# Mutating a helical minibinder against RsfS

The starting design is a 66-residue minibinder that lays its first two helices against the ribosomal silencing factor RsfS from Desulfobotulus.

Target sequence: MYEDSEKSLIPFLEAACARKAENIVAMDLANLVSYADTFLVMSVNSTRQAKAVADHMRRKLKEVQIKPLGIDGVEEGQWVLMDYGDVVVHIFHEPVRSFYDLEGLWADAPRFAGELIATMAQKALESPDPEAEKEVFWEWEDDEAPEWEDEGEGDV

Starting design: MKFLFNFKFLVKSKSKIKLEIVIKLLIKPYEEIESNPEKFSEEEREEMLEEIMEMLEEAREKLKEQ

Co-folded model of the target and the binder:
């Protein structure tokens, strides 16, 4: 039963949906890896949107006293990882999500919270967040820049 | 192959979690290349498998530096 785990996702889901993250999946990794209970995986359509989702999520979670242990990849916006301990958030620019296919890598991880996710995504579409137009530029110490030779996007 | 080039940057990540994931990501293409000799020339197979092993070692070394 995932009742407590689903409740813990609510602030993450609210923030992600407020910035139009798509195809959100919650994966139960508690018996598969030592460093997380849940991977929360989502897609964005641009690197700018990835930064917006990450910034908004960090700010909203801080308001409820939830701080990350680490954040990686925000400057590039291709694969943003936000480590909140039990919950690890993965924000992917969609072609990069398809390329790495974490869902396939952990095909045996139970998925959960699908109805909660669908409900919150629908509600966010019906009640847009007026703060969404205020994009905050976020400076990160990111000394690693993924490069895609030729075209590492699209149909990978 | 070009898809292996993309992994070369990931093994330099400072994120422990990304390094753990990259290790798992590399095992699948390693097994696929080894199990499908018809897809690649013998020289291509040896070169790709060696590159994957080097990347796995680099990622594992970075994890130990923690």
């Amino acid at each position: 039963m995932y009742e407590d785990s689903e409740k813990s996702l609510i602030p993450f889901l609210e923030a992600a949906c407020a910035r139009k993250a798509e195809n959100i999946v919650a994966m139960d990794l508690a018996n598969l890896v030592s460093y997380a209970d849940t991977f929360l995986v989502m897609s964005v359509n641009s690197t700018r949107q990835a930064k917006a989702v990450a910034d908004h999520m960090r700010r909203k979670l801080k308001e409820v006293q939830i701080k990350p242990l680490g954040i990686d990849g925000v400057e590039e916006g291709q694969w943003v990882l936000m480590d909140y301990g039990d919950v690890v958030v993965h924000i992917f620019h969609e072609p990069v999500r398809s390329f790495y296919d974490l869902e396939g890598l952990w095909a045996d991880a139970p998925r959960f919270a699908g109805e909660l996710i669908a409900t919150m995504a629908q509600k966010a579409l019906e009640s847009p967040d007026p703060e969404a137009e205020k994009e905050v530029f976020w400076e990160w110490e990111d000394d690693e820049a993924p490069e895609w030779e030729d075209e590492g996007e699209g149909d990978v | 192959m070009k898809f292996l080039f993309n992994f070369k940057f990931l093994v330099k990540s400072k994120s422990k979690i990304k390094l753990e994931i990259v290790i798992k990501l590399l095992i699948k293409p390693y097994e696929e290349i080894e199990s499908n000799p018809e897809k690649f020339s013998e020289e291509e197979r040896e070169e790709m498998l060696e590159e994957i092993m080097e990347m796995l070692e680099e990622a594992r070394e970075k994890l130990k530096e923690q």

On helix 1, binder F3, N6 and F7 gather around target F99, while L10 rests on target W79 and Y100. On helix 2, binder I17, I21 and L25 cover a largely hydrophobic surface running from target Y35 and L81 across W79 to Y100 and L105. Binder K18 forms a salt bridge with target D72.

All structures and outcomes here come from computation, and no affinity has been measured. Each trial mutates the binder and is compared with the parent, the best design up to that point.

## Trial 1: S13D/S15A/I17E

S13D/S15A/I17E is computed to be strongly unfavorable, and the variant has no reliable pose. In the parent, binder I17 sits among target Y35, L81, D83 and V88, and both loop serines lie near target D72. The new carboxylates would approach acidic residues, one in a mostly nonpolar site, which plausibly explains the loss.

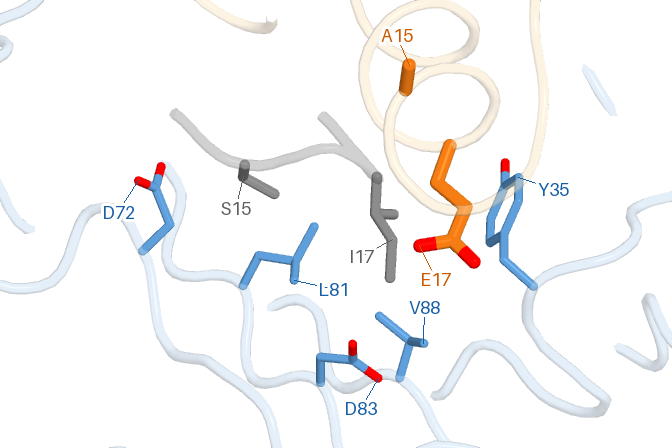
I17E and S15A laid onto the parent's pose near target Y35, D72, L81, D83 and V88, with old side chains gray, new ones orange and target residues blue. The close-ups each come from a single predicted structure, whose polar contacts are dashed; only those that persist from model to model count as bonds in the text.

## Trial 2: I17V

I17V is computed to be favorable and becomes the parent. Valine keeps the packing against target Y35, L81 and V88 and draws back from D83. A shorter branched side chain may simply fit this hydrophobic patch more comfortably.

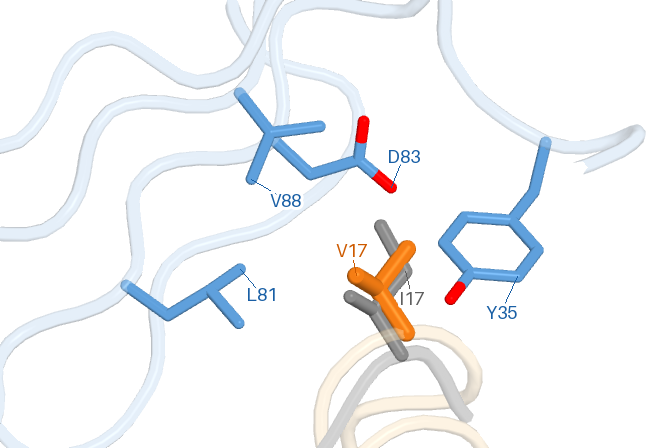
I17V beside target Y35, L81, D83 and V88.

## Trial 3: F9L/L10F

The helix 1 pair F9L/L10F is computed to be unfavorable. Binder position 9, which in this parent lies against target E76, stays there, and F10 meets target W79 and Y100 as leucine did. Helix 1 gains contacts with target Y100, while binder V17 loses target V88. These small shifts offer no clear explanation.

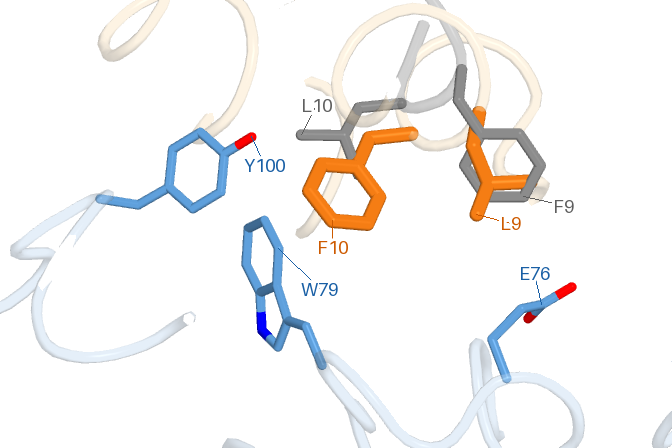
L10F and F9L with target E76, W79 and Y100.

## Trial 4: I21T/I27E

With I21T/I27E, the change is computed to be strongly unfavorable. Binder I21 reaches target F39, W79, L102 and W106, whereas threonine keeps only W79 and L102. Position 27 has no persistent target contact in either form, so the likelier cause is a smaller, more polar residue underfilling the aromatic pocket.

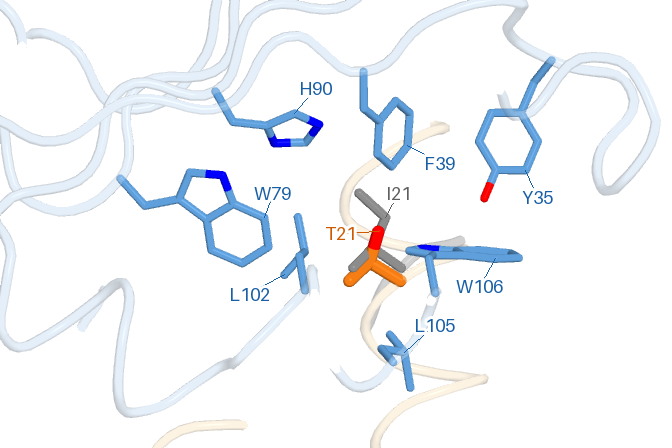
I21T among target Y35, F39, W79, H90, L102, L105 and W106.

## Trial 5: L10Y/K18Y/K24R

L10Y/K18Y/K24R is computed to be unfavorable by a wide margin. Binder Y10 retains leucine's partners, and R24 adds a hydrogen bond to the backbone of target L105. Y18 still packs against target D72, W79 and L81 but cannot form the salt bridge, and binder S15 leaves D72. Bulky rings on either side of target W79 may fit poorly, though no mutation is isolated.

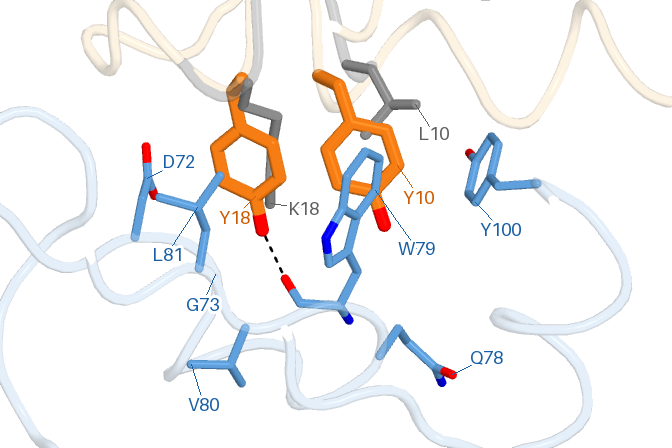
K18Y and L10Y around target D72, W79, L81 and Y100.

## Trial 6: F3L/F7M/L25V

The combination F3L/F7M/L25V is computed to be markedly unfavorable. Binder L3 and M7 preserve the contacts of the phenylalanines, with M7 also touching target F99. On helix 2, V25 holds target Y100 and L105 but no longer reaches W79. Lost reach may contribute, as may valine's weaker preference for helices.

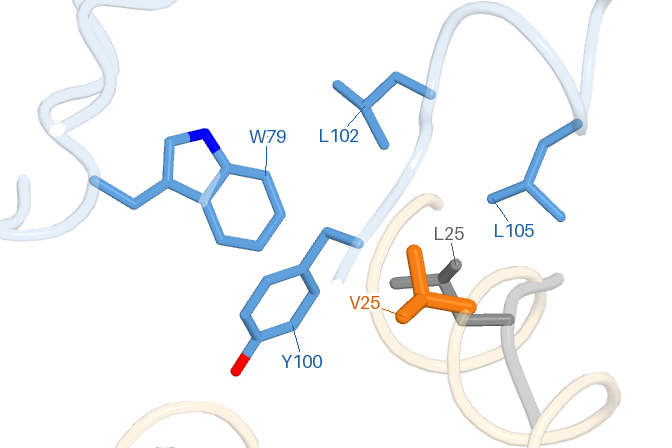
L25V facing target W79, Y100, L102 and L105.

## Trial 7: F5Y/N6P/K24P

F5Y/N6P/K24P is computed to be favorable, and all three mutations carry forward. Binder N6 touches only target F99, while P6 also packs against Y100 and makes a backbone hydrogen bond to it. Y5 stays off the interface, P24 keeps target L105 but loses W106, and binder F3 and F7 give up contacts. Prolines usually strain helices, so the closer seating at position 6 may be paying for that cost.

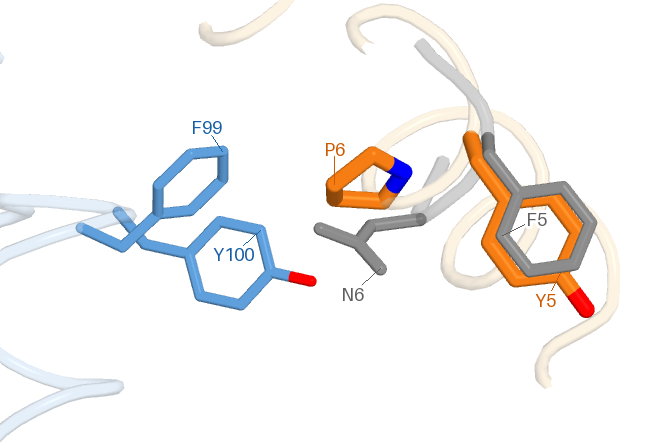
N6P and F5Y shown with target F99 and Y100.

## Trial 8: L10S/I21D/L25F

L10S/I21D/L25F is computed to be strongly unfavorable, leaving the binder without a dependable placement. All three parent residues pack on the target's hydrophobic face. Serine would uncover much of target W79 and Y100, aspartate would bury a charge near F39 and W106, and phenylalanine would need more room beside L105. Any of these could contribute.

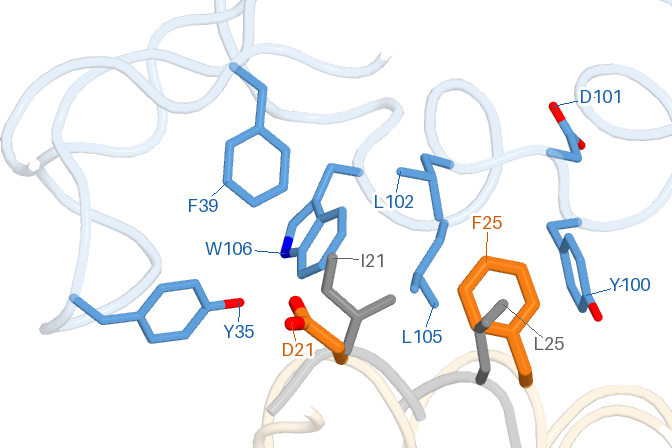
I21D and L25F laid onto the parent's pose near target F39, Y100, L102, L105 and W106.

## Trial 9: P6R/L10N/S15P

For P6R/L10N/S15P, the result is computed to be heavily unfavorable, and the pose is too uncertain to read. Binder P6 and L10 cover target F99, Y100 and W79 in the parent, and polar replacements probably suit those rings less well. Proline at 15 could also reshape the loop beside target D72.

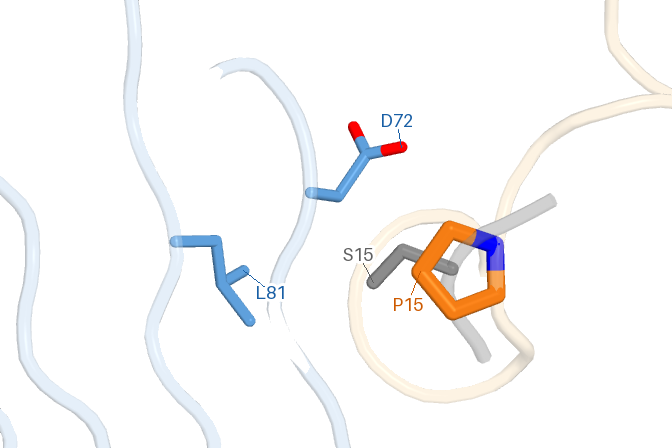
S15P near target D72 and L81.

## Trial 10: L10Y/V17Y/I21Y

L10Y/V17Y/I21Y is computed to be strongly unfavorable, with no trustworthy pose. The parent's aliphatic side chains fit against target W79, Y35 and F39, among others. Tyrosines at all three sites probably overfill a surface already lined with rings.

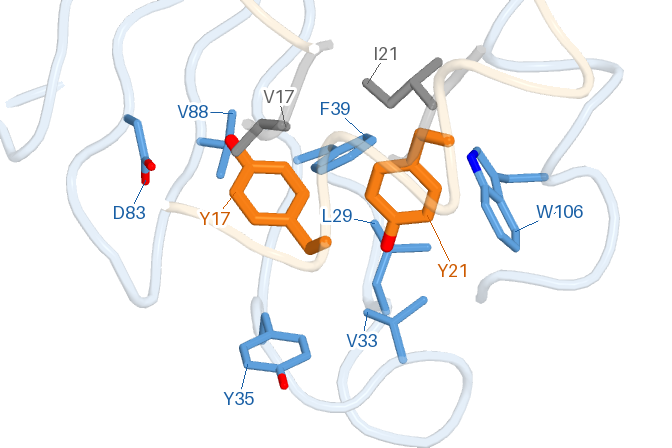
I21Y and V17Y with target Y35, F39, D83, V88 and W106.

## Trial 11: L10Y/V17S/E20W

The mutations L10Y/V17S/E20W are computed to be sharply unfavorable, and the binder's position is again unresolved. Serine would remove nonpolar packing against target Y35 and L81, while tryptophan adds bulk where binder E20 touches Y35. The recurring L10Y makes it hard to apportion the loss.

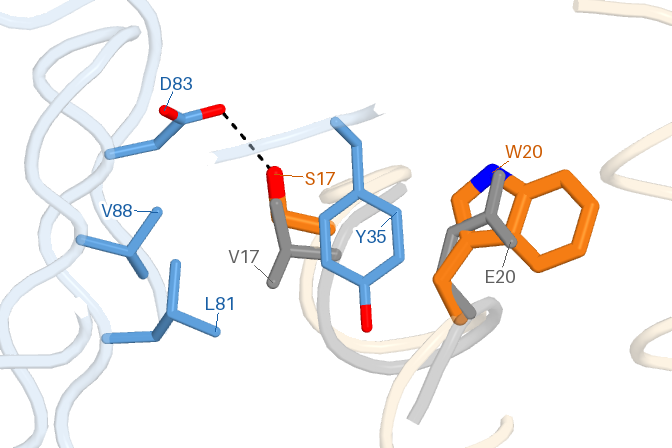
V17S and E20W beside target Y35, L81, D83 and V88.

## Trial 12: L10Y/L25N/K28E

L10Y/L25N/K28E is computed to be strongly unfavorable. The pose shifts, and binder Y10 gains a hydrogen bond to target E76, but binder P6 loses its hold on target Y100. N25 gives up target L105, and E28 loses lysine's glancing contact with target F99, Y100 and D101. The new polar bond apparently cannot offset the lost packing, and E28 may be repelled by D101.

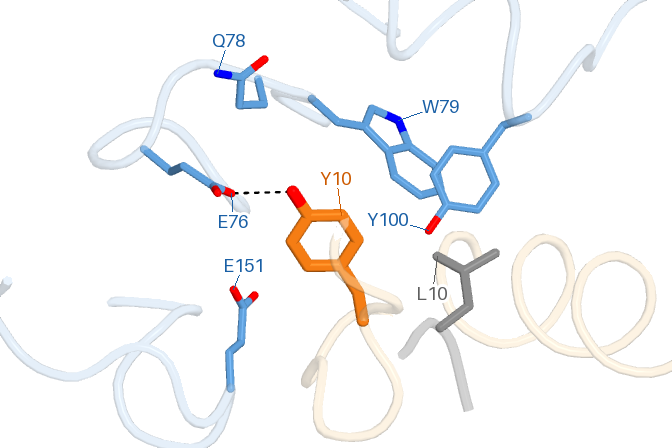
L10Y with target E76, Q78, W79, Y100 and E151.

## Trial 13: P6L/F9I

P6L/F9I is computed to be unfavorable. Binder L6 reproduces proline's contacts with target F99 and Y100, including the backbone hydrogen bond, while I9 no longer reaches target E76. That lost contact or a change in helix 1 geometry could be responsible.

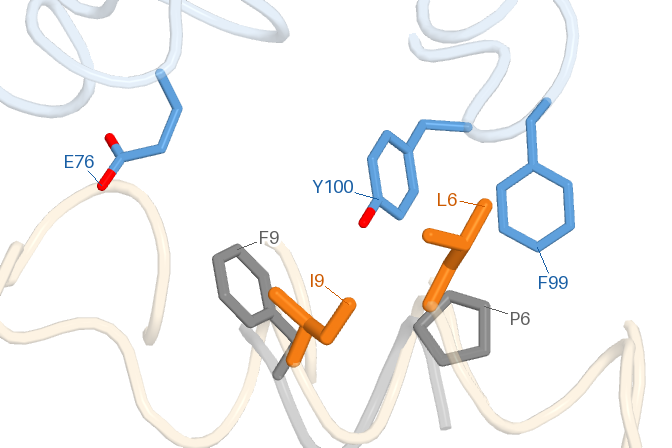
P6L and F9I near target E76, F99 and Y100.

## Trial 14: F7W/F9R

The pair F7W/F9R is computed to be favorable and enters the parent. Binder W7 packs on target F99 as phenylalanine did. R9 replaces a ring lying against target E76 with a salt bridge to it. Charge complementarity is the natural reading, although the larger W7 ring may also help.

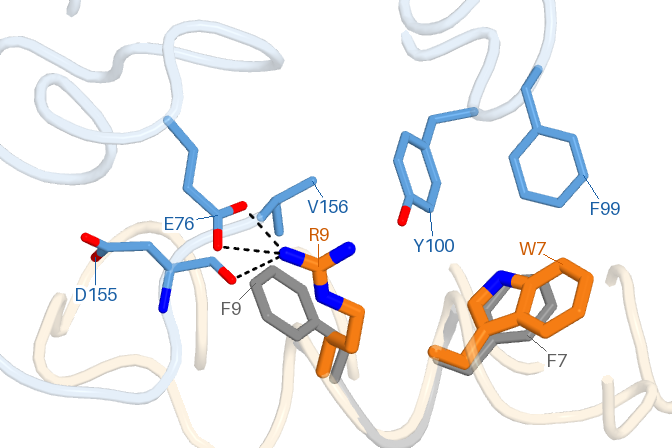
F9R and F7W with target E76, F99, Y100, D155 and V156.

## Trial 15: S15N/K18M/K28Y

S15N/K18M/K28Y is computed to be favorable, giving a new parent. Binder N15 stays against target D72. M18 keeps packing on target W79 and L81 but surrenders the D72 salt bridge and a hydrogen bond to the W79 backbone. Y28 trades this parent's salt bridge with target D101 for packing on D101 and L105, with hydrogen bonds to both backbones and the D101 side chain.

Neither salt bridge is therefore essential in the models, and losing the one at 18 is unlikely to explain trial 5 alone. Flexible methionine and a well-anchored tyrosine may each contribute here.

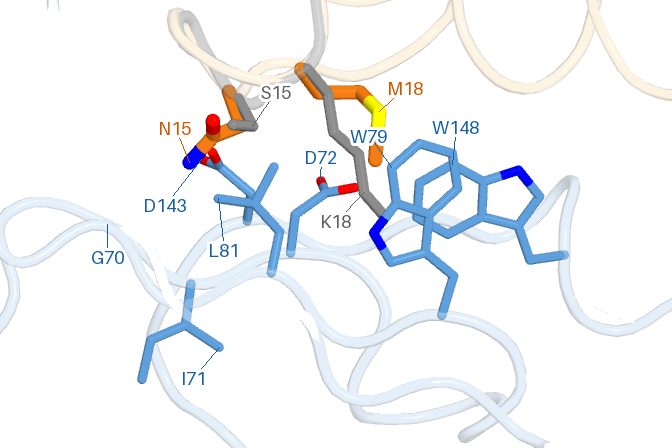
K18M and S15N near target D72, W79 and L81, with the old binder laid onto the new pose.

## Trial 16: P6V/E20R/I27L

P6V/E20R/I27L is computed to be unfavorable, and substantially so. Binder V6 keeps target F99 and the backbone hydrogen bond but loses packing on Y100, which binder W7 now touches. R20 remains on target Y35, and position 27 loses a marginal contact with target L105. Such modest changes do not account for the size of the drop.

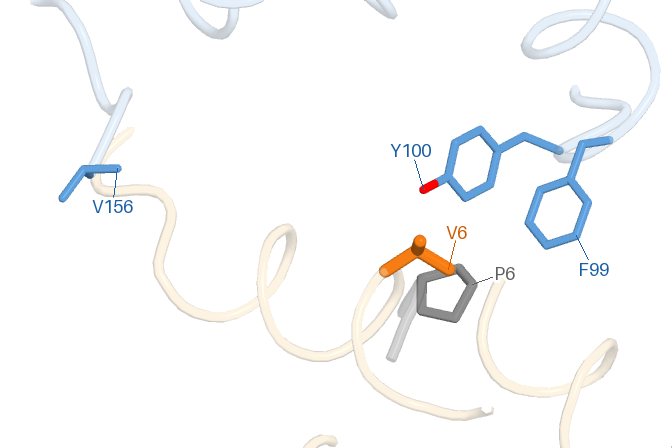
P6V beside target F99, Y100 and V156.

## Trial 17: R9E/L10P/E57K

R9E/L10P/E57K is computed to be strongly unfavorable. Binder R9, paired with target D150 in this parent, becomes a glutamate close to the like charge of target E76. P10 keeps target W79 but loses Y100, and binder Y28 loses a hydrogen bond to target D101. Position 57, on helix 3, is off the interface. Repulsion and a proline-distorted helix 1 are both plausible causes.

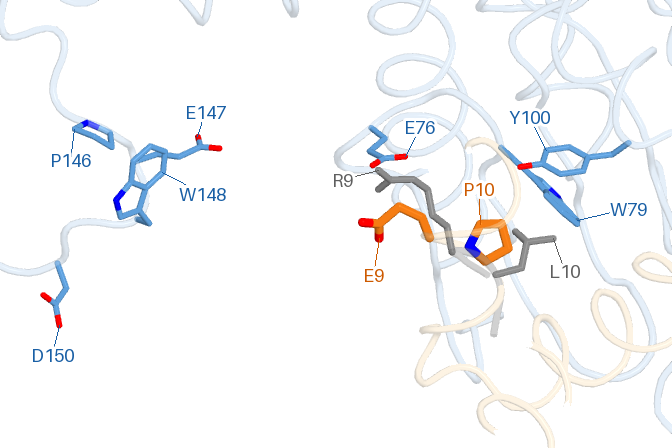
R9E and L10P with target E76, W79, Y100 and D150.

## The resulting design

The best design is the trial 15 variant, carrying F5Y/N6P/F7W/F9R/S15N/I17V/K18M/K24P/K28Y. It is computed to be far more favorable than the start, with a confidently modelled interface.

Final design: MKFLYPWKRLVKSKNKVMLEIVIPLLIYPYEEIESNPEKFSEEEREEMLEEIMEMLEEAREKLKEQ

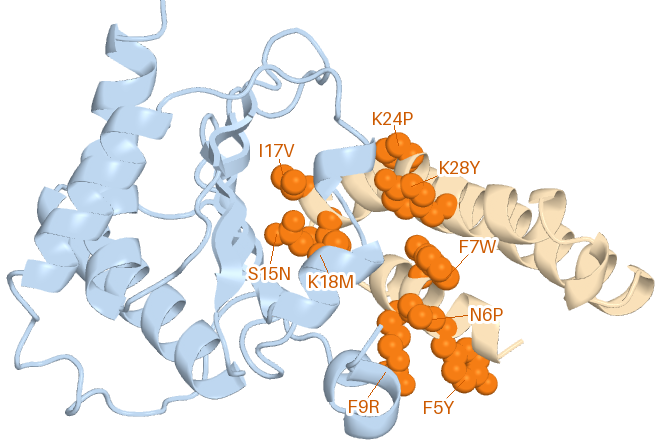
The whole final complex, with the target pale blue, the binder pale orange and side chains that differ from the start as orange spheres.

## What RsfS wants from a binder

The predictions favor medium-sized aliphatic side chains across the target's aromatic face. Binder L10 covers target W79 and Y100, V17 fits against Y35, L81 and V88, I21 fills the pocket of F39, W79 and W106, and L25 spans W79, Y100 and L105. Binder M18 adds flexible packing on target W79 and L81. Only I17V was tested alone, so the other preferences are inferred from combinations.

Around that core, the models favor binder P6 and W7 on target F99, P24 against target L105 and W106, and small polar loop residues beside target D72. They also favor arginine at binder position 9, within reach of target E76 or D150, and tyrosine at 28 to pack and hydrogen-bond at target D101 and L105.

They argue against polar or aromatic replacements at binder positions 10, 17, 21 and 25, against shortening 21 or 25, and against new carboxylates near the target's acidic residues. Extra hydrogen bonds are not by themselves enough to make a design better in these predictions.